# Redesigning a minibinder for a DinB family protein

The target, a DinB family protein from Anaerolineales: MTIEQDFVTNLHQLMGETFEKPIGIYLDKDTSLFQTLEAVSADEASIPVGKKCASLAAQVAHVTFYIESFERFALQGDTSPRDWGEIWRTVEKVTPQEWEALKDKLRQAYQRMDRLFHENKMWNEDTIGGSLSIVVHTAYHLGEIRQALCVLKK

The starting minibinder, 64 residues long: NKLSAFLEIIIIMLRAEEIARFGDDEEERKELKELYEEQEEKNGKKSPLFQFMFSMIRDILYNR

Folding the sequences together gives this model.
């Protein structure tokens, strides 16, 4: 067994825990991103918690945007400028249909990235670093989402 | 080394995202621009991954 094989095994476990279902690496039971979002209504997703805070809808759109931006980088070498701030400026309130669409876009982006990681044959500095950045970035926003839900569900 | 640079760039990225989301602190934005410019000078041409990460940070810090 190689260090690369060990890395890939742990990456898949971290990806699965972060997005789908915790296995006790760093998350408590029922606290993955998808499990968390299933408990959020469109009304709750539309409320910025705090005067200058983004809504959960904006947070979900941002996580999806990060995954999709990395996907373009990984598949096409695309490092062209992007408007990373647009979501924070424009996304706040969602209808139930828009909220389901945002969650579906996130799920689809995750599924494409998970497939990319499973099919990848070239684990080097860029693909190792990039896959770790997906995990770290998503976990960072998951923590913020869960803290906001703590406030929203009072 | 490259691992250390990667971790420092991740930290800058996360701080830039806080600025983009929670609004500007002029002193924090200035400090973060200086950290970004130092890292870009040292590492900006090292790899396509760093170029991707720097493009995101730059867009947040300068084009907002």
């Amino acid at each position: 067994m190689t260090i690369e094989q060990d890395f890939v095994t742990n990456l898949h476990q971290l990806m699965g825990e972060t997005f789908e279902k915790p296995i006790g690496i760093y998350l408590d039971k029922d606290t993955s991103l998808f499990q968390t979002l299933e408990a959020v209504s469109a009304d709750e997703a539309s409320i910025p918690v705090g005067k200058k805070c983004a809504s959960l809808a904006a947070q979900v759109a941002h996580v999806t945007f990060y995954i999709e931006s990395f996907e373009r980088f990984a598949l096409q070498g695309d490092t062209s400028p992007r408007d990373w701030g647009e979501i924070w400026r424009t996304v706040e309130k969602v209808t139930p249909q828009e909220w389901e669409a945002l969650k579906d876009k996130l799920r689809q982006a995750y599924q494409r990235m998970d497939r990319l990681f499973h099919e990848n044959k070239m684990w080097n500095e860029d693909t190792i670093g990039g896959s770790l950045s997906i995990v770290v970035h998503t976990a960072y926003h998951l923590g913020e989402i869960r803290q906001a839900l703590c406030v929203l569900k009072k | 080394n490259k691992l250390s640079a990667f971790l420092e760039i991740i930290i800058i990225m996360l701080r830039a995202e806080e600025i983009a989301r929670f609004g500007d602190d002029e002193e924090e934005r200035k400090e973060l621009k200086e950290l970004y410019e130092e890292q870009e000078e040292k590492n900006g041409k090292k790899s396509p991954l760093f170029q991707f990460m720097f493009s995101m940070i730059r867009d947040i810090l300068y084009n907002r």

The target's site includes an aromatic patch (Y66, F70, F73), a histidine cluster (H62, H137, H141), a loop leading to W84, and the acidic E125, D126 and E144. The binder meets it mainly through helices 1 and 3. All structures and shifts in binding here are computed, not measured.

## K to F at position 2, F to L at 6, M to Q at 56, D to A at 59

Does this mutant improve on the starting design?

Prediction: Yes, binding improves greatly, and all four changes carry forward.

The binder's M56 rests against target Y66 and W84. Glutamine instead hydrogen-bonds to W84 and the target backbone at T79, S80 and R82, a natural role for an amide. Binder A59 gives up a backbone hydrogen bond but removes a negative charge near target D83. Binder F2 loses the salt bridge to target E125, while L6 still touches target G129. A better match to the loop plausibly helps, though no change is isolated.

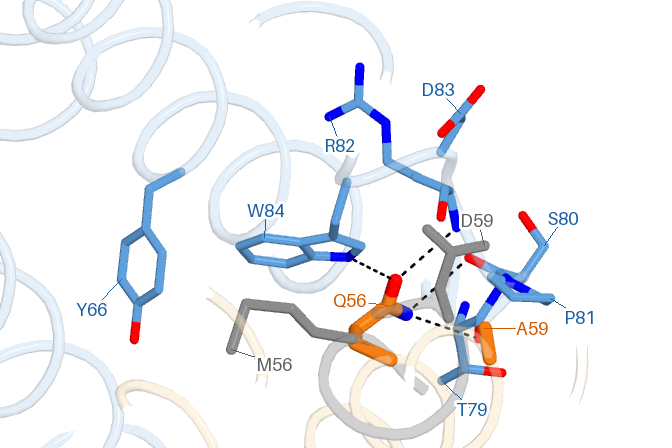
M to Q at position 56 and D to A at 59 near target T79 to W84, with old side chains gray, new ones orange and target residues blue. Only one of the repeated predictions is pictured each time, with dashes for its possible hydrogen bonds; the discussion ignores those that don't recur across predictions.

## R to Y at position 21, L to Q at 49, M to F at 53

Is this mutant a stronger binder than the best design so far?

Prediction: No, it is much weaker.

Binder Y21 hydrogen-bonds to the backbone of target C53 and A54 but forfeits the salt bridge to E144. Binder Q49 loses leucine's contacts with target G129 and G130 and its backbone bond to D126, while binder residue 53 shifts from target F70 to S133. The new contacts apparently cannot repay the losses.

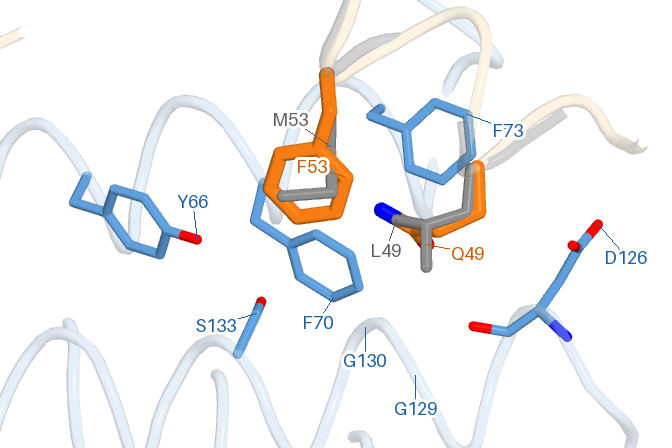
L to Q at position 49 and M to F at 53, with target F70, D126 and S133.

## F to E at position 22, S to Y at 47, L to H at 49

What effect should these changes have?

Prediction: They should sharply diminish binding.

Binder Y47 loses serine's hydrogen bond to target D126, and binder E22 gives up packing on target K52 and C53. The binder's H49 leaves target F70 and F73, suggesting that a polar ring suits this greasy patch poorly.

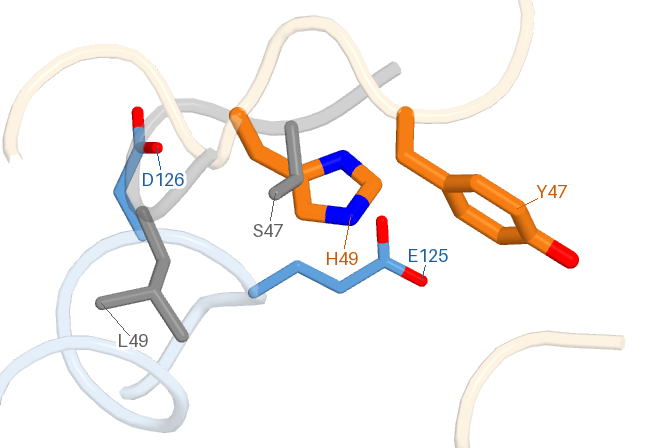
L to H at position 49 and S to Y at 47 near target E125 and D126, with the old binder overlaid on the new pose.

## F to N at position 22, P to K at 48

Does binding improve over the best design so far?

Prediction: Yes, it improves, and both changes are kept.

Binder K48 retains contact with target F73 and adds a backbone hydrogen bond to D126. Proline lacks the backbone NH needed to donate that bond, which may explain the gain. Binder N22 only grazes target K52, so phenylalanine's packing seems dispensable.

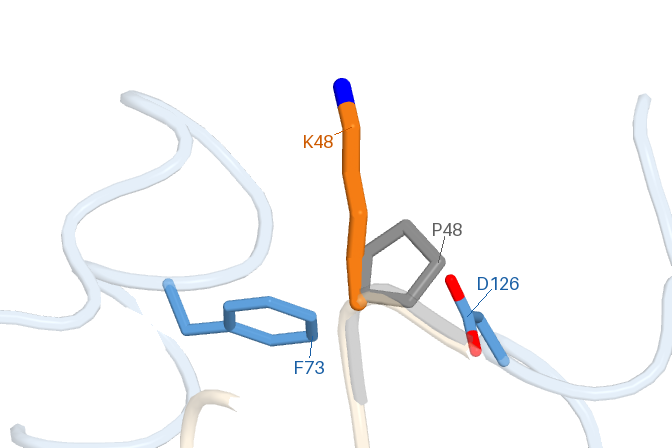
P to K at position 48, beside target F73 and D126.

## L to W at position 6, M to I at 13, K to Q at 48

Is this a stronger binder?

Prediction: No, it is weaker.

Binder W6 adds hydrogen bonds to target G129 and S133, and the other two positions keep their contacts. Elsewhere, binder M53 leaves target F70, and binder Q56 loses its bond to target T79. The bulky tryptophan may shift how the binder sits.

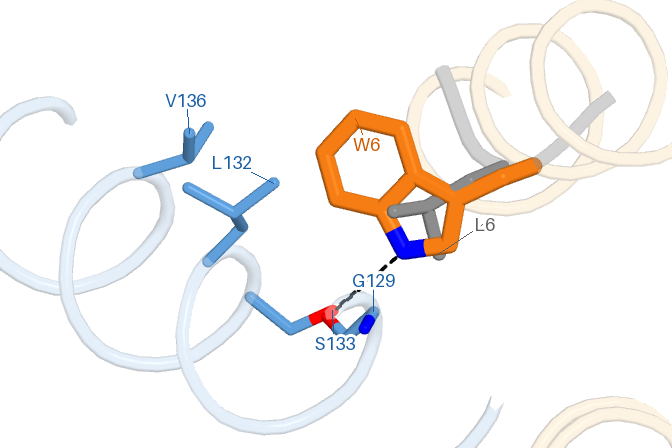
L to W at position 6, with target G129, L132 and S133.

## L to Y at position 6, K to I at 48, F to R at 52, S to T at 55

What is the expected effect on binding?

Prediction: Binding should fall steeply.

This mutant has no reliable modelled pose, so its contacts are unknown. The binder's F52 normally lies against target S69, F70, F73 and T79, and burying a charged arginine there is probably costly, though the other changes may contribute.

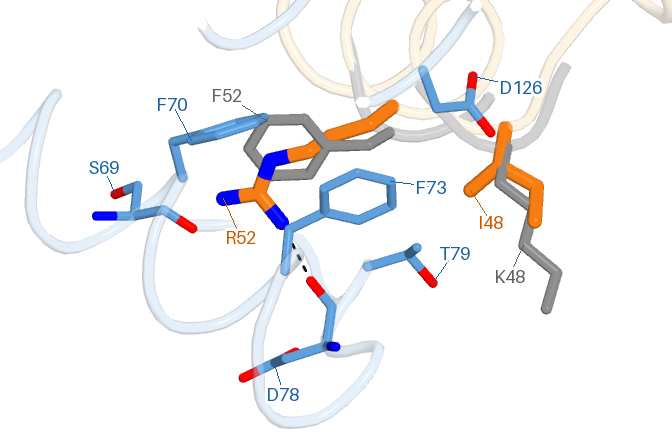
F to R at position 52 and K to I at 48, with target F70, F73 and D126.

## I to L at position 10, S to D at 55

Does this mutant improve on the best design so far?

Prediction: No, binding declines.

Binder L10 keeps target S133 and adds V136, but binder M53 loses target F70. Binder D55 drops serine's hydrogen bond to the target's T79 backbone and only brushes the loop. Its charge may be unwelcome beside a loop that already carries aspartates.

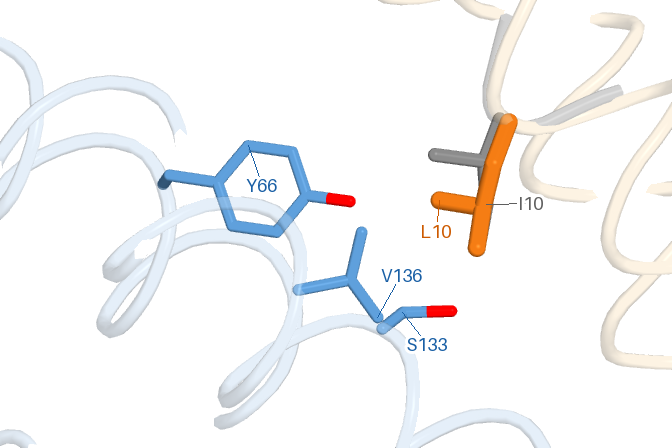
I to L at position 10, with target Y66, S133 and V136.

## L to M at position 14, E to Y at 17, K to V at 48, L to H at 49

Does this mutant bind more strongly?

Prediction: No, far more weakly.

Its placement on the target is uncertain. The changes remove both the binder's E17, which hydrogen-bonds to the three target histidines, and its L49, which bridges target F70 and G130. Either loss could matter.

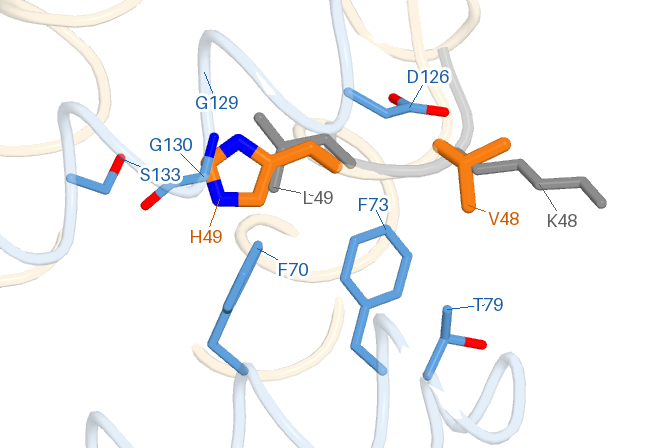
L to H at position 49 and K to V at 48, with target F70, F73 and D126.

## L to V at position 6, R to A at 21

How should binding respond?

Prediction: It should weaken greatly.

Binder A21 still touches target W88 but cannot pair with E144, and the shorter binder V6 no longer reaches target L132. Binder residues 49, 52 and 53 all lose target F70, suggesting that trimming helix 1 also unsettles helix 3.

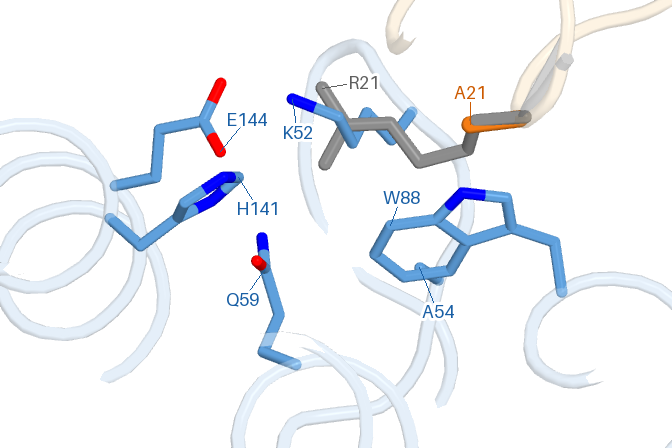
R to A at position 21, with target K52, W88 and E144.

## R to M at position 21, I to Y at 60

Is binding better than in the best design so far?

Prediction: No, it declines.

Binder M21 preserves packing on target W88 but has no charge to offer E144. Binder Y60 stays on target W84 and adds a hydrogen bond to W88. The lost salt bridge plausibly outweighs that addition.

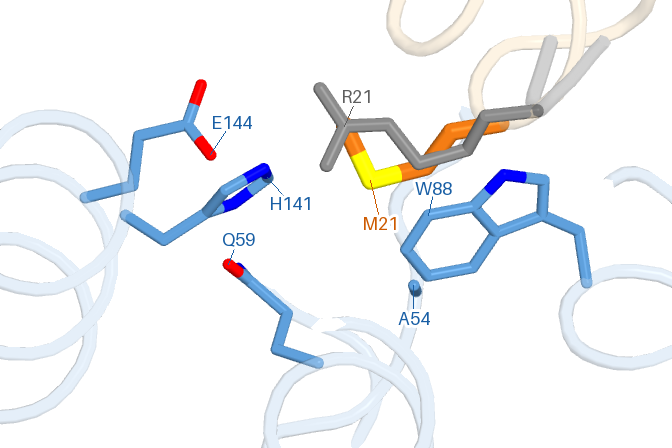
R to M at position 21, with target A54, W88 and E144.

## L to I at position 14, E to Q at 17, M to K at 53, S to D at 55

Is this mutant a stronger binder?

Prediction: No, it is much weaker.

No dependable pose emerges, so explanations are tentative. Binder Q17 keeps glutamate's shape but removes the charge facing the target histidines, while binder K53 introduces a charge where methionine meets target F70.

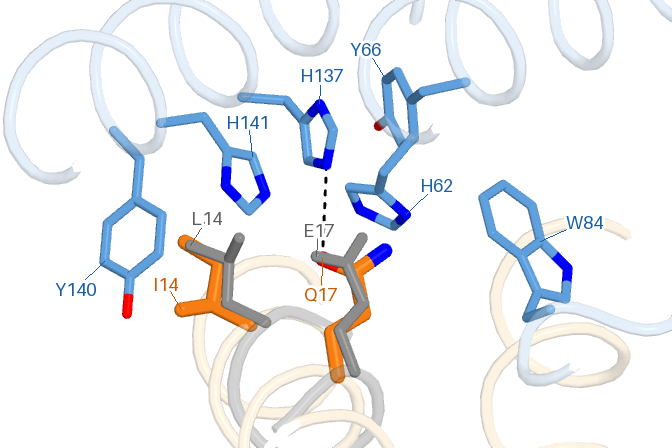
E to Q at position 17 and L to I at 14, with target H62, H137, Y140 and H141.

## L to P at position 6, L to A at 49

What effect is expected here?

Prediction: A large drop in binding.

Binder P6 loses target G129 and L132, and proline may also distort helix 1. Binder A49 keeps target F73 and D126 but appears too short for F70, G129 and G130. The backbone bonds from binder positions 48 and 49 to target D126 also disappear.

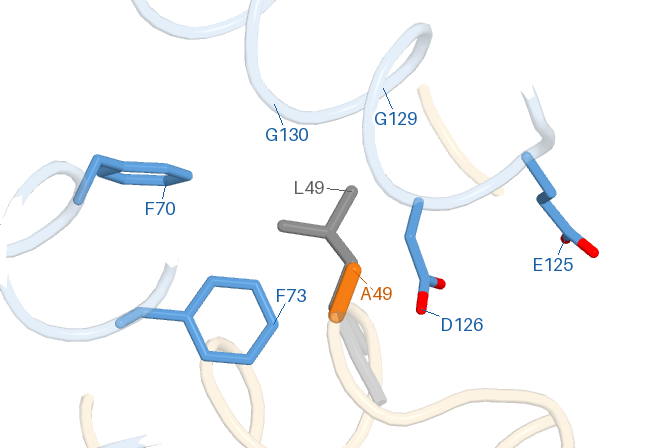
L to A at position 49, with target F70, F73, D126 and G129.

## F to H at position 2, E to Y at 17, M to L at 53, I to V at 60

Does binding improve over the best design so far?

Prediction: No, it declines sharply.

Binder Y17 lies against target H62 and H137 but loses all three histidine hydrogen bonds, probably the main cost. Binder L53 also leaves target F70. Binder H2 gains a hydrogen bond to target E125, and binder V60 stays on target W84.

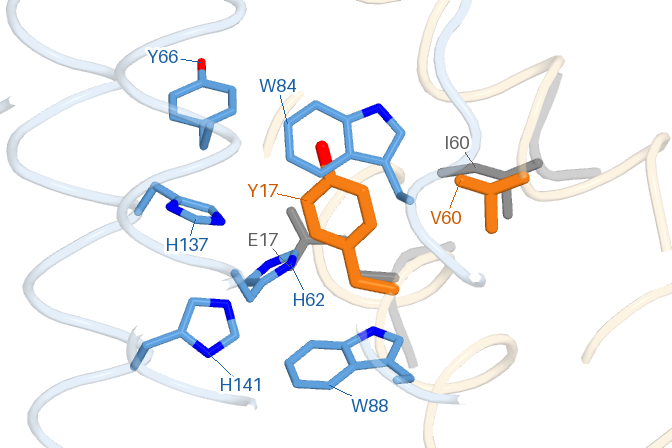
E to Y at position 17 and I to V at 60, with target H62, W84, H137 and H141.

## M to Q at position 13, A to Q at 20, S to V at 55

Is this a stronger binder?

Prediction: Yes, it is stronger, and all three changes carry forward.

Where alanine scarcely reaches, binder Q20 lies against target W84, G85 and W88. Binder residue 13 moves from target W84 to Y66, and binder V55 trades a hydrogen bond to target T79 for packing on P81. Binder I10 and L14 also gain target V136 and H137, respectively. Broader packing may explain the improvement, but the credit cannot be divided.

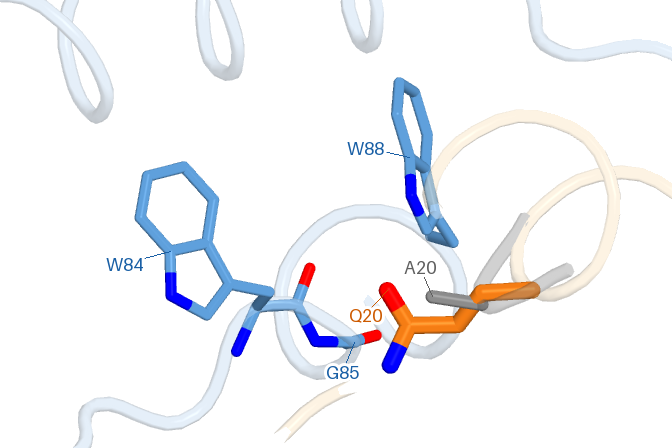
A to Q at position 20, with target W84, G85 and W88.

## Q to V at position 20, R to K at 21, S to R at 47, K to M at 48

What should these changes do to binding?

Prediction: They should diminish it greatly.

Binder V20 keeps only target W88. Binder positions 47 and 48 both lose hydrogen bonds to target D126, with R47 pairing with target E125 instead. Binder K21 retains the salt bridge to target E144, so the cost probably lies in the other changes.

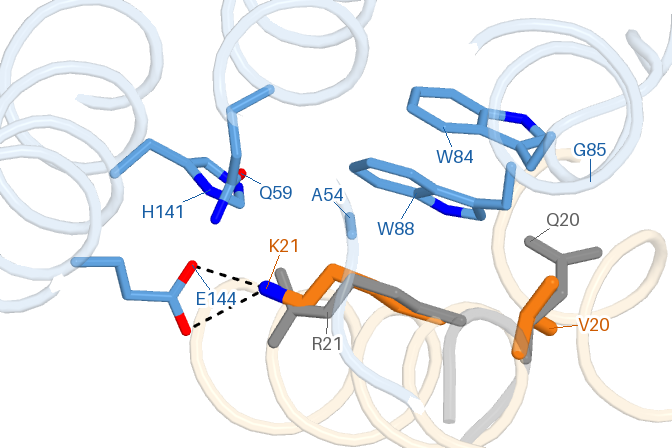
R to K at position 21 and Q to V at 20, with target W84, W88 and E144.

## E to I at position 28, S to N at 47, V to I at 55

Does this mutant improve on the best design so far?

Prediction: No, binding is on a par, and the changes are not kept.

Binder position 28 has no lasting target contact either way. Binder N47 hydrogen-bonds to target E125 instead of D126, and binder I55 adds target T79, while the binder's Q13 and Q20 lose some packing. Gains and losses seem to cancel.

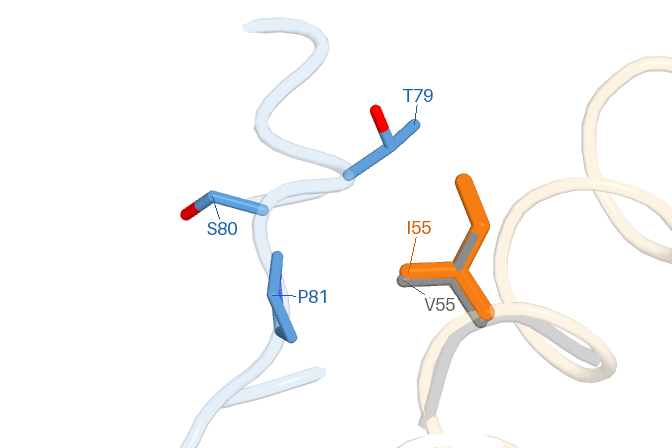
V to I at position 55, with target T79, S80 and P81.

## What this target wants from a binder

The best design overall, predicted to bind far better than the start: NFLSALLEIIIIQLRAEEIQRNGDDEEERKELKELYEEQEEKNGKKSKLFQFMFVQIRAILYNR

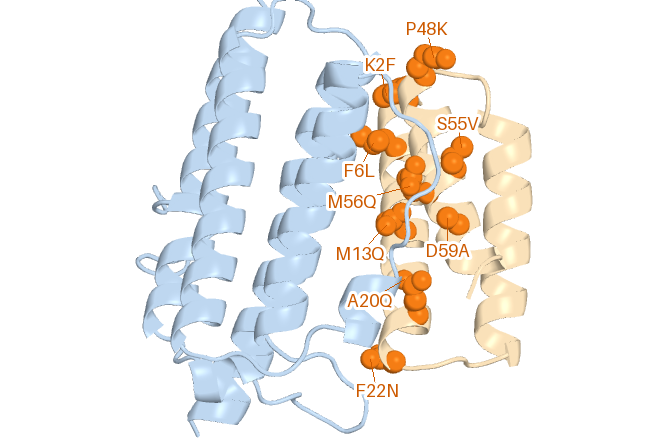
The final complex, with the target pale blue, the binder pale orange and side chains that differ from the start as orange spheres.

Because every mutant combines changes, preferences at single positions are inferences. On binder helix 1, the predictions favor glutamate at 17 for the target histidines and arginine at 21 for target W88 and E144. Leucine at 6 and 14, isoleucine at 10 and glutamine at 20 supply the surrounding packing.

On helix 3, they favor hydrophobic L49, F52 and M53 against the target's aromatic patch, with the backbone at 48 and 49 and nearby S47 bonding to target D126. Along the target loop, they favor hydrogen-bonding glutamine at 56, valine or isoleucine at 55 and a small neutral residue at 59.

They disfavor replacing binder E17, removing the charge at 21, placing polar or small residues at 49, and introducing charges at 52, 53 or 55. At position 6, tryptophan, tyrosine, valine and proline all appear in mutants predicted to bind more weakly.